Designing a minibinder for a ribonuclease P protein

The target is the ribonuclease P protein component from Candidatus Uhrbacteria: MLTRPHRLTATKDIEKVWKRGHYFSTPVFGLKILRTGAPVSRFAVVAGLQVHKRAVKRNLAKRRIREALRKHIMSIAPGFDSVITARAPIVGKSYAEIEETLVWALHKVGLLI

The starting binder is: QEEEEEDFSSPEEQMLSILRQLDPDQWEEVRERLKEKMGMSEEEVEEVLGNLSEDTLFKIFLVLMDVDEQ

Here is the predicted structure of the unmutated complex.
């Protein structure tokens, strides 16, 4: 689970990322990134109905992405708000595959220190 | 079919791509969530779904992704 300072929760802040963020796509999730200049980077992780009909599967996908973020949080550059949107193919992936994809994506978008 | 739309430039295009993936049961769930979570009447739901704009698509995003619960 992400620590409180790294949680992006306010609807207005999520809306800014949704409307203005840079988009990066992977097979298992989308990543929207907005530079804020704040001292701490924050993340919202979402998994909609298109991911799976069962809430248990959607919640598992969210938890796995959050755990991968928590594991690597010290390697992530500050100053960004991000929204990570799970995609349906994530349901068939292992945690290791999800983690690998997240680290790869963060590297490609320049968020890894 | 080729995946030429891999880099969407706007939130509207991104949401439309997701919405095209929904089956009728999933669309019914979106309608129910708009009524229950956004307080919309049946008429308001039909207006939102019939006139998609950046603001209405964000409302759909919020209920589709269950953002308010987490």
């Amino acid at each position: 689970m992400l620590t409180r300072p790294h949680r992006l929760t306010a609807t207005k802040d999520i809306e800014k990322v949704w409307k203005r963020g840079h988009y990066f796509s992977t097979p298992v999730f989308g990543l929207k990134i907005l530079r804020t200049g704040a001292p701490v980077s924050r993340f919202a992780v979402v998994a909609g109905l298109q991911v799976h009909k069962r809430a248990v599967k959607r919640n598992l996908a969210k938890r796995r992405i959050r755990e991968a973020l928590r594991k690597h949080i010290m390697s992530i550059a500050p100053g960004f708000d991000s929204v990570i949107t799970a995609r349906a193919p994530i349901v068939g992936k292992s945690y290791a595959e999800i983690e690998e994809t997240l680290v790869w994506a963060l590297h490609k978008v320049g968020l890894l220190i | 079919q080729e995946e030429e739309e891999e880099d969407f430039s706007s939130p509207e295009e991104q949401m439309l791509s997701i919405l095209r993936q929904l089956d009728p049961d999933q669309w019914e769930e979106v309608r129910e969530r708009l009524k229950e979570k956004m307080g919309m009447s049946e008429e308001e739901v039909e207006e939102v779904l019939g006139n998609l704009s950046e603001d209405t698509l964000f409302k759909i995003f919020l209920v589709l992704m269950d953002v308010d619960e987490q």

All structures and outcomes here are computed, with nothing measured in a lab.

Does giving the binder methionine in place of Ile18, tyrosine in place of Phe61 and proline in place of Leu64 do anything to binding? Prediction: yes, it weakens it greatly, and no reliable complex forms. In helix 4, Leu64 makes a backbone hydrogen bond with target Leu49. Proline may disrupt that helix, though the other replacements also alter side chains that meet target Gln50 and Trp18.

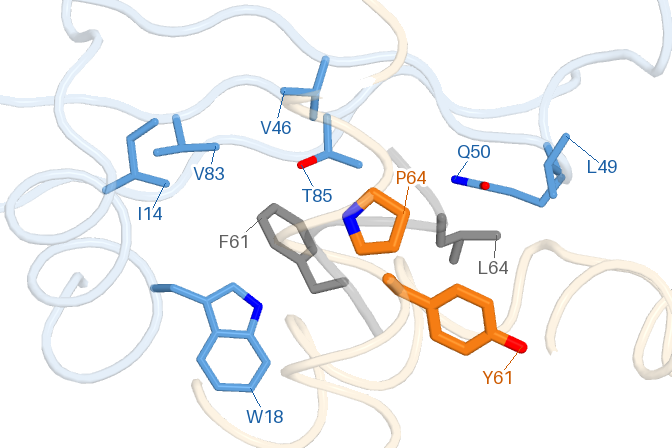
Tyrosine in place of Phe61 and proline in place of Leu64 near target Trp18 and Leu49, with old side chains gray, new ones orange and target residues blue. Dashes in these pictures mark polar contacts in a single prediction; the text goes by what most predictions agree on, which may be fewer bonds.

Could serine in place of Asp7 give the binder a tighter hold? Prediction: no, the hold stays similar. This loop aspartate only grazes target Tyr23, so little is lost when serine makes no lasting contact. The starting binder remains the parent sequence, which changes only when a variant improves on it.

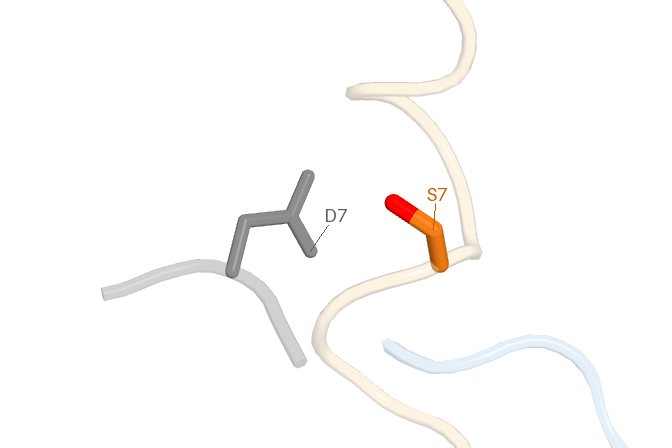
Serine in place of Asp7, with no target residue close enough to draw.

What would you expect from asparagine in place of Glu2 and valine in place of Leu64? Prediction: probably stronger binding. Loop position 2 has no lasting contact either way. The smaller valine gives up packing against target Leu49 but keeps the backbone hydrogen bond. The binder may settle differently as a result: its Leu22 now meets target Leu49, and its Gln14 hydrogen bonds to target Lys32. Both replacements enter the parent sequence.

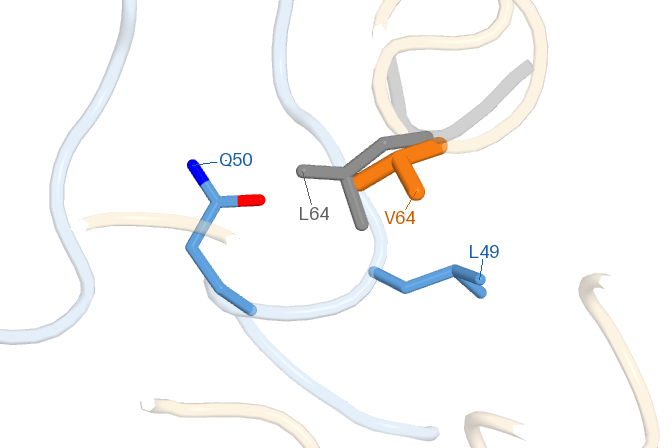
Valine in place of Leu64, beside target Leu49 and Gln50.

Is tyrosine in place of Gln26 expected to increase affinity? Prediction: no, a large decrease is expected, with no convincing bound arrangement. From helix 2, Gln26 hydrogen bonds to the backbone of target Leu49. A bulky ring probably cannot reproduce the fit of that flexible amide.

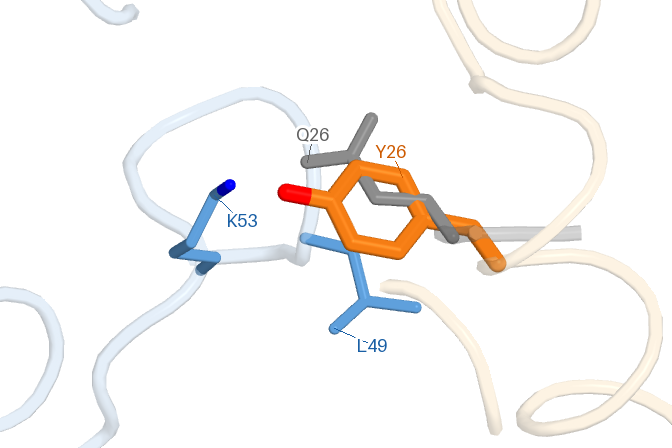
Tyrosine in place of Gln26, near target Leu49 and Lys53.

Do leucine in place of Glu5 and glutamate in place of Asp23 affect binding at all? Prediction: not really, they are neutral. Both loop positions end up out of steady contact, which suggests that the salt bridge from Asp23 to target Lys53 is dispensable.

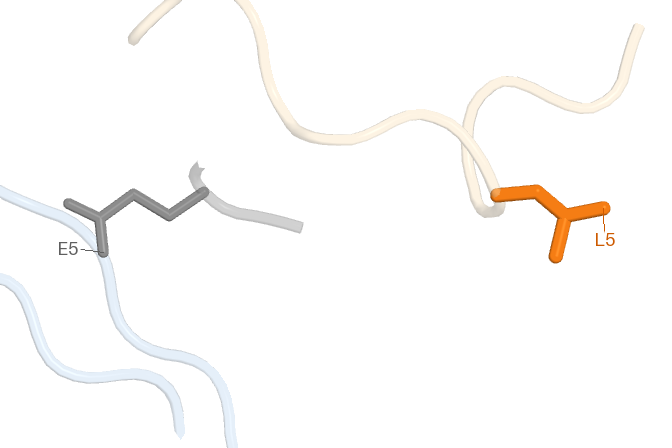
Leucine in place of Glu5, with no target residue close enough to draw.

Could glutamate in place of Asp25 tighten the hold? Prediction: no, it stays similar. This helix 2 position loses its faint contact with target Lys53. The binder also trades the Asp23 salt bridge for one from its Glu69 to target Lys62, perhaps an even exchange.

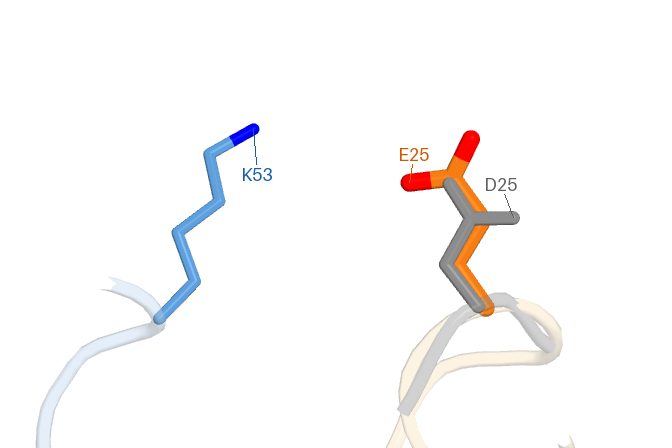
Glutamate in place of Asp25, near target Lys53.

What should leucine in place of each of Val30, Phe58 and Phe61 do to binding? Prediction: probably weaken it severely, leaving the binder's placement uncertain. Both helix 4 phenylalanines rest against target Trp18. Losing the two rings together may leave it poorly covered, although no single replacement can be blamed.

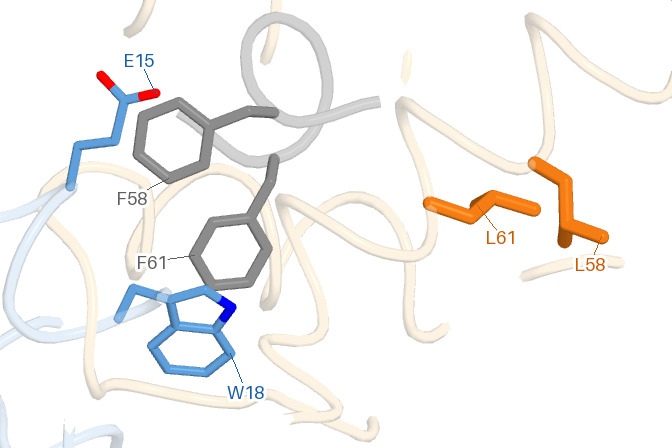
Leucine in place of Phe58 and Phe61, near target Glu15 and Trp18.

Is affinity expected to rise with leucine in place of both Ile18 and Phe58, and asparagine in place of Leu62? Prediction: no, a steep fall is expected, without a dependable complex. In the parent sequence, Ile18 in helix 1 meets target Gln50, and Leu62 in helix 4 meets target Thr11. Reshaping this nonpolar face and adding a polar amide plausibly spoils its fit.

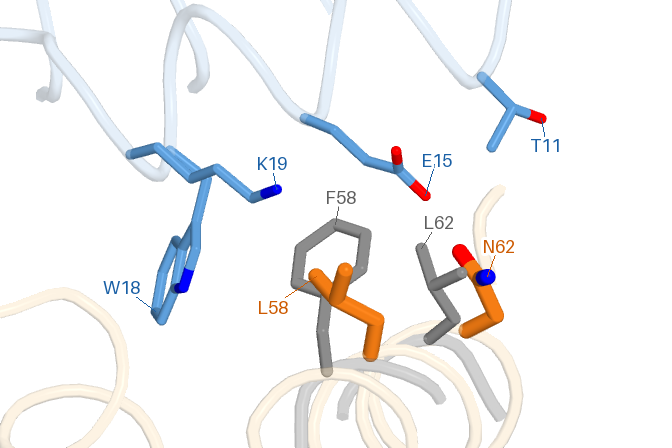
Leucine in place of Phe58 and asparagine in place of Leu62, near target Thr11, Glu15 and Trp18.

Does binding change with glutamine in place of Glu5, alanine in place of Ile18 and tyrosine in place of Phe58? Prediction: yes, it weakens sharply, and no clear binding mode emerges. Alanine removes most of a side chain lying against target Gln50, while tyrosine adds a hydroxyl to the ring beside target Glu15 and Trp18. Either could contribute.

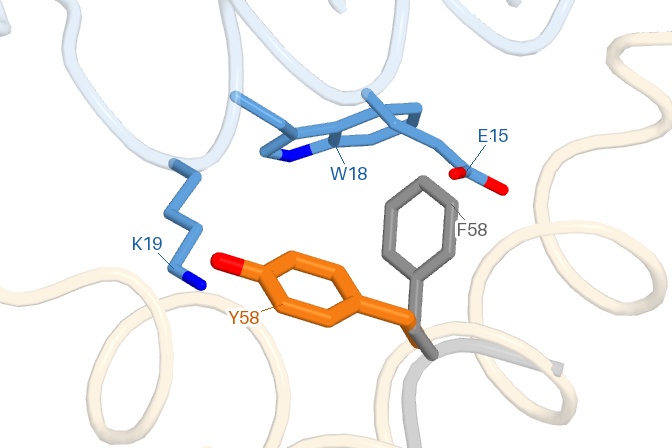
Tyrosine in place of Phe58, near target Glu15, Trp18 and Lys19.

Could glutamate in place of Asp23, tyrosine in place of Phe58 and methionine in place of Glu69 give a tighter hold? Prediction: no, a looser one. Tyr58 keeps contact with target Glu15 but loses target Trp18, while Glu23 and Met69 only brush the target. Since Glu23 is tolerated in an earlier variant, tyrosine is the likelier cause.

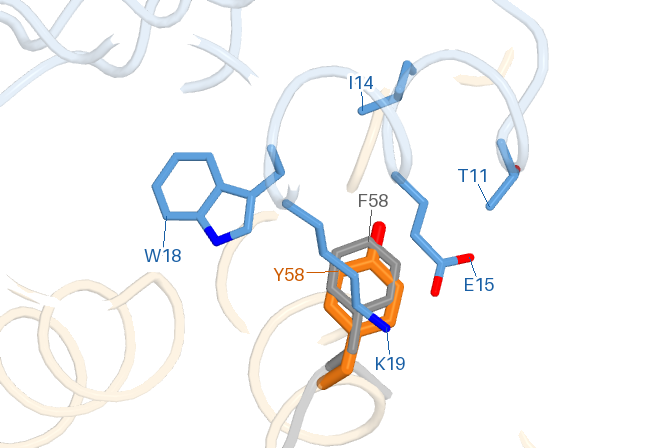
Tyrosine in place of Phe58, with target Ile14, Glu15 and Trp18.

What would you expect from threonine in place of both Ile18 and Leu22, plus arginine in place of Asp68? Prediction: probably much weaker binding, with no trustworthy complex. Ile18 and the loop residue Leu22 together cover target Leu49 and Gln50, whereas Asp68 is peripheral. Threonine may be too small and polar for that job.

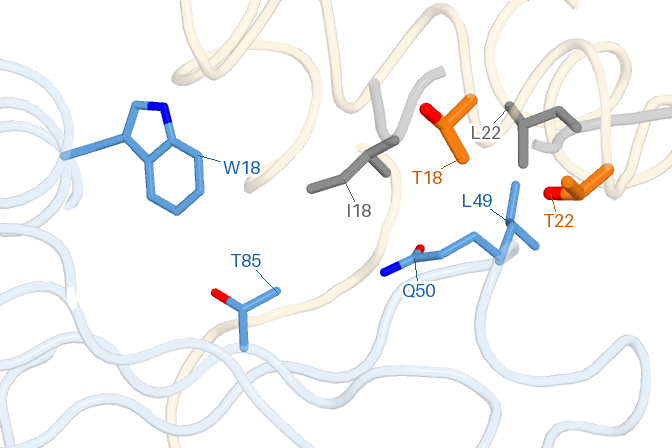
Threonine in place of Ile18 and Leu22, near target Leu49 and Gln50.

Are arginine in place of Gln1 and isoleucine in place of Leu22 expected to increase affinity? Prediction: no, a decrease is expected. Position 1 has no lasting contact, and Ile22 still meets target Leu49 and Gln50. However, the binder loses its Gln26 hydrogen bond and Asp23 salt bridge, perhaps because branching nearer the backbone shifts the loop.

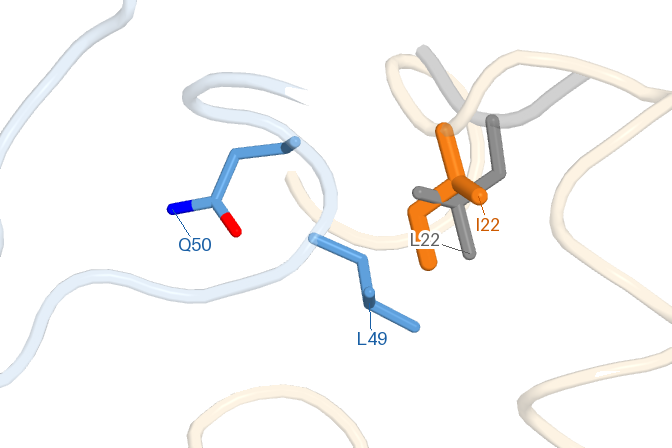
Isoleucine in place of Leu22, beside target Leu49 and Gln50.

Does isoleucine in place of Val67 do anything to binding? Prediction: yes, it strengthens it. From the loop after helix 4, valine scarcely reaches target Ile14 and Val46. Isoleucine, one carbon larger, nestles against both, probably burying more nonpolar surface. It joins the parent sequence.

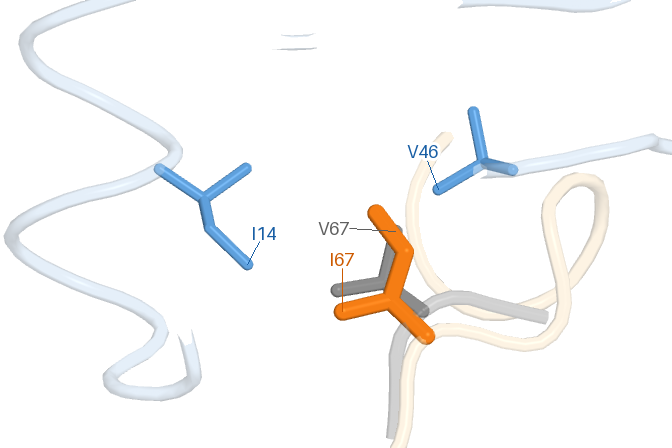
Isoleucine in place of Val67, beside target Ile14 and Val46.

Could glutamate in place of Asp23, glutamine in place of Val30 and tyrosine in place of Gln70 tighten the hold? Prediction: no, it becomes far looser, with no settled arrangement. Val30 in helix 2 and the terminal Gln70 only skim the target, and the Asp23 salt bridge appears dispensable, so the contacts do not explain this result.

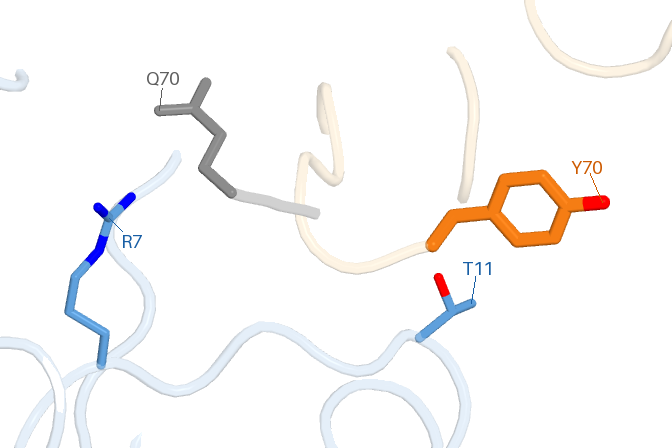
Tyrosine in place of Gln70, near target Arg7 and Thr11.

What should glycine in place of Glu5, serine in place of Asp7 and isoleucine in place of the binder's Leu49 do to binding? Prediction: probably nothing. Neither the two loop positions nor position 49 in helix 3 holds the target beforehand, and afterward Gly5 merely grazes target Tyr23.

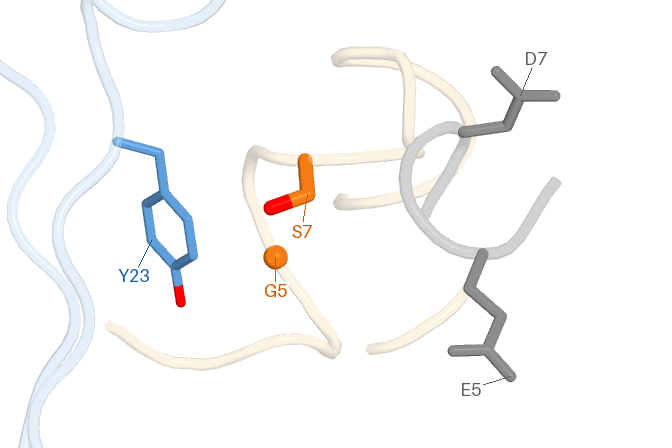
Glycine in place of Glu5 and serine in place of Asp7, near target Tyr23.

Is affinity expected to rise with isoleucine in place of both Leu22 and Val64, and methionine in place of Gln70? Prediction: no, a large drop is expected. Ile64 keeps the backbone bond and Met70 makes only light contacts, but Ile22 draws away from target Leu49 and Gln50. As in the earlier Ile22 variant, the binder's Gln26 hydrogen bond disappears, casting suspicion on position 22.

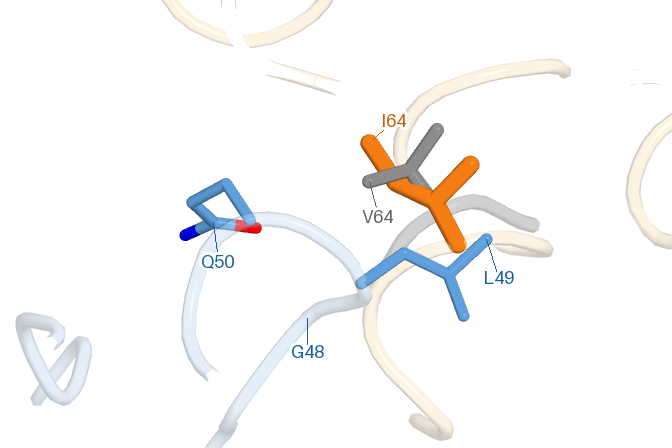
Isoleucine in place of Val64, beside target Gly48, Leu49 and Gln50.

Do isoleucine in place of Gln26, valine in place of Glu29 and lysine in place of Phe58 affect binding? Prediction: yes, they weaken it greatly, leaving no credible complex. Gln26 and Glu29 both engage target Leu49 from helix 2, and isoleucine's side chain cannot hydrogen bond. Lysine's charge may also suit target Trp18 less well than a nonpolar partner does.

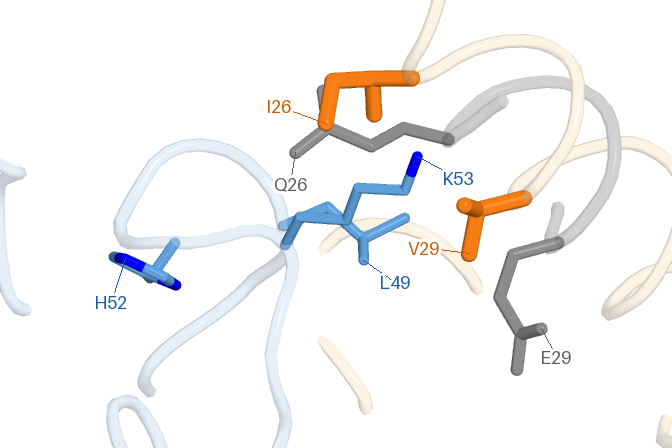
Isoleucine in place of Gln26 and valine in place of Glu29, near target Leu49, His52 and Lys53.

Could tyrosine in place of Glu4, glycine in place of Glu5 and isoleucine in place of Gln14 give a tighter hold? Prediction: yes, a tighter one. In helix 1, position 14 exchanges its hydrogen bond to target Lys32 for nonpolar packing against target Trp18 and Tyr23. Previously free, position 4 now meets target Pro27 and Trp104, while binder Gly5 and Asp7 form backbone hydrogen bonds with target Ser25 and Tyr23 along a strand. Gly5 also occurs in a neutral variant, so it is probably insufficient alone. All three replacements are carried forward.

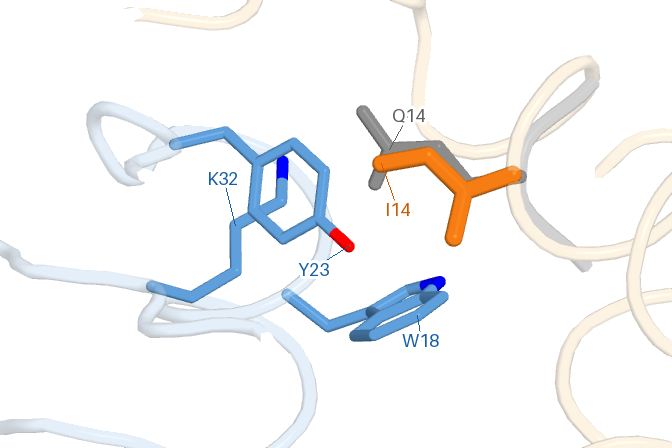
Isoleucine in place of Gln14, near target Trp18, Tyr23 and Lys32.

What would you expect from phenylalanine in place of Met38, methionine in place of Phe58 and proline in place of Glu69? Prediction: probably stronger binding. Met58 keeps contact with target Glu15 and Trp18 and adds target Lys19, perhaps because its flexible chain follows the helix surface. Position 38 in helix 2 stays out of contact and loop position 69 still brushes target Thr11, but their contributions cannot be separated out. All three are kept.

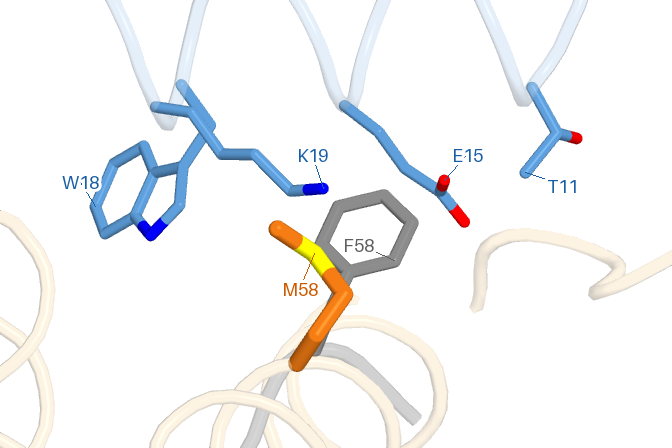
Methionine in place of Phe58, near target Glu15, Trp18 and Lys19.

This variant is the best overall, with predicted binding far stronger than that of the starting binder: QNEYGEDFSSPEEIMLSILRQLDPDQWEEVRERLKEKFGMSEEEVEEVLGNLSEDTLMKIFLVVMDIDPQ

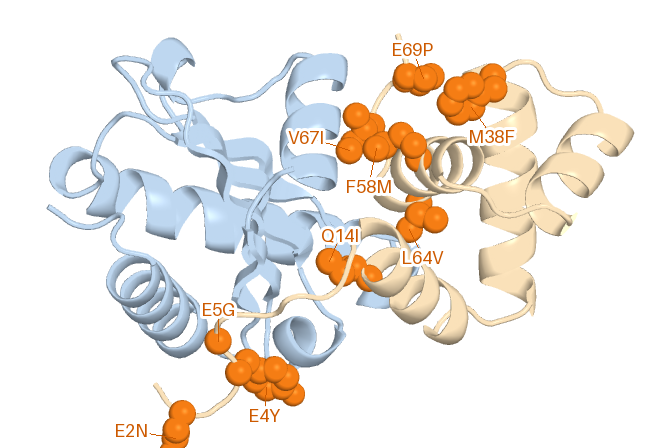
The final complex, with the target pale blue, the binder pale orange and side chains that differ from the start as orange spheres.

The predictions favor a binder that surrounds target Trp18 with nonpolar side chains, here the binder's Pro11, Ile14, Met58 and Phe61. They also favor isoleucine at binder position 67, large enough to reach target Ile14 and Val46. Around target Leu49 and Gln50, they favor packing from binder Ile18 and Leu22, with hydrogen bonds from its Gln26 side chain and Val64 backbone. Along target Tyr23 to Pro27, the preferred binder pairs backbone with backbone and adds the ring of its Tyr4.

The clearest replacement to avoid is tyrosine in place of Gln26. With less certainty, because they come in combinations, the predictions also disfavor small or polar residues at binder position 18, isoleucine or threonine at 22, leucine, tyrosine or lysine at 58, and proline at 64.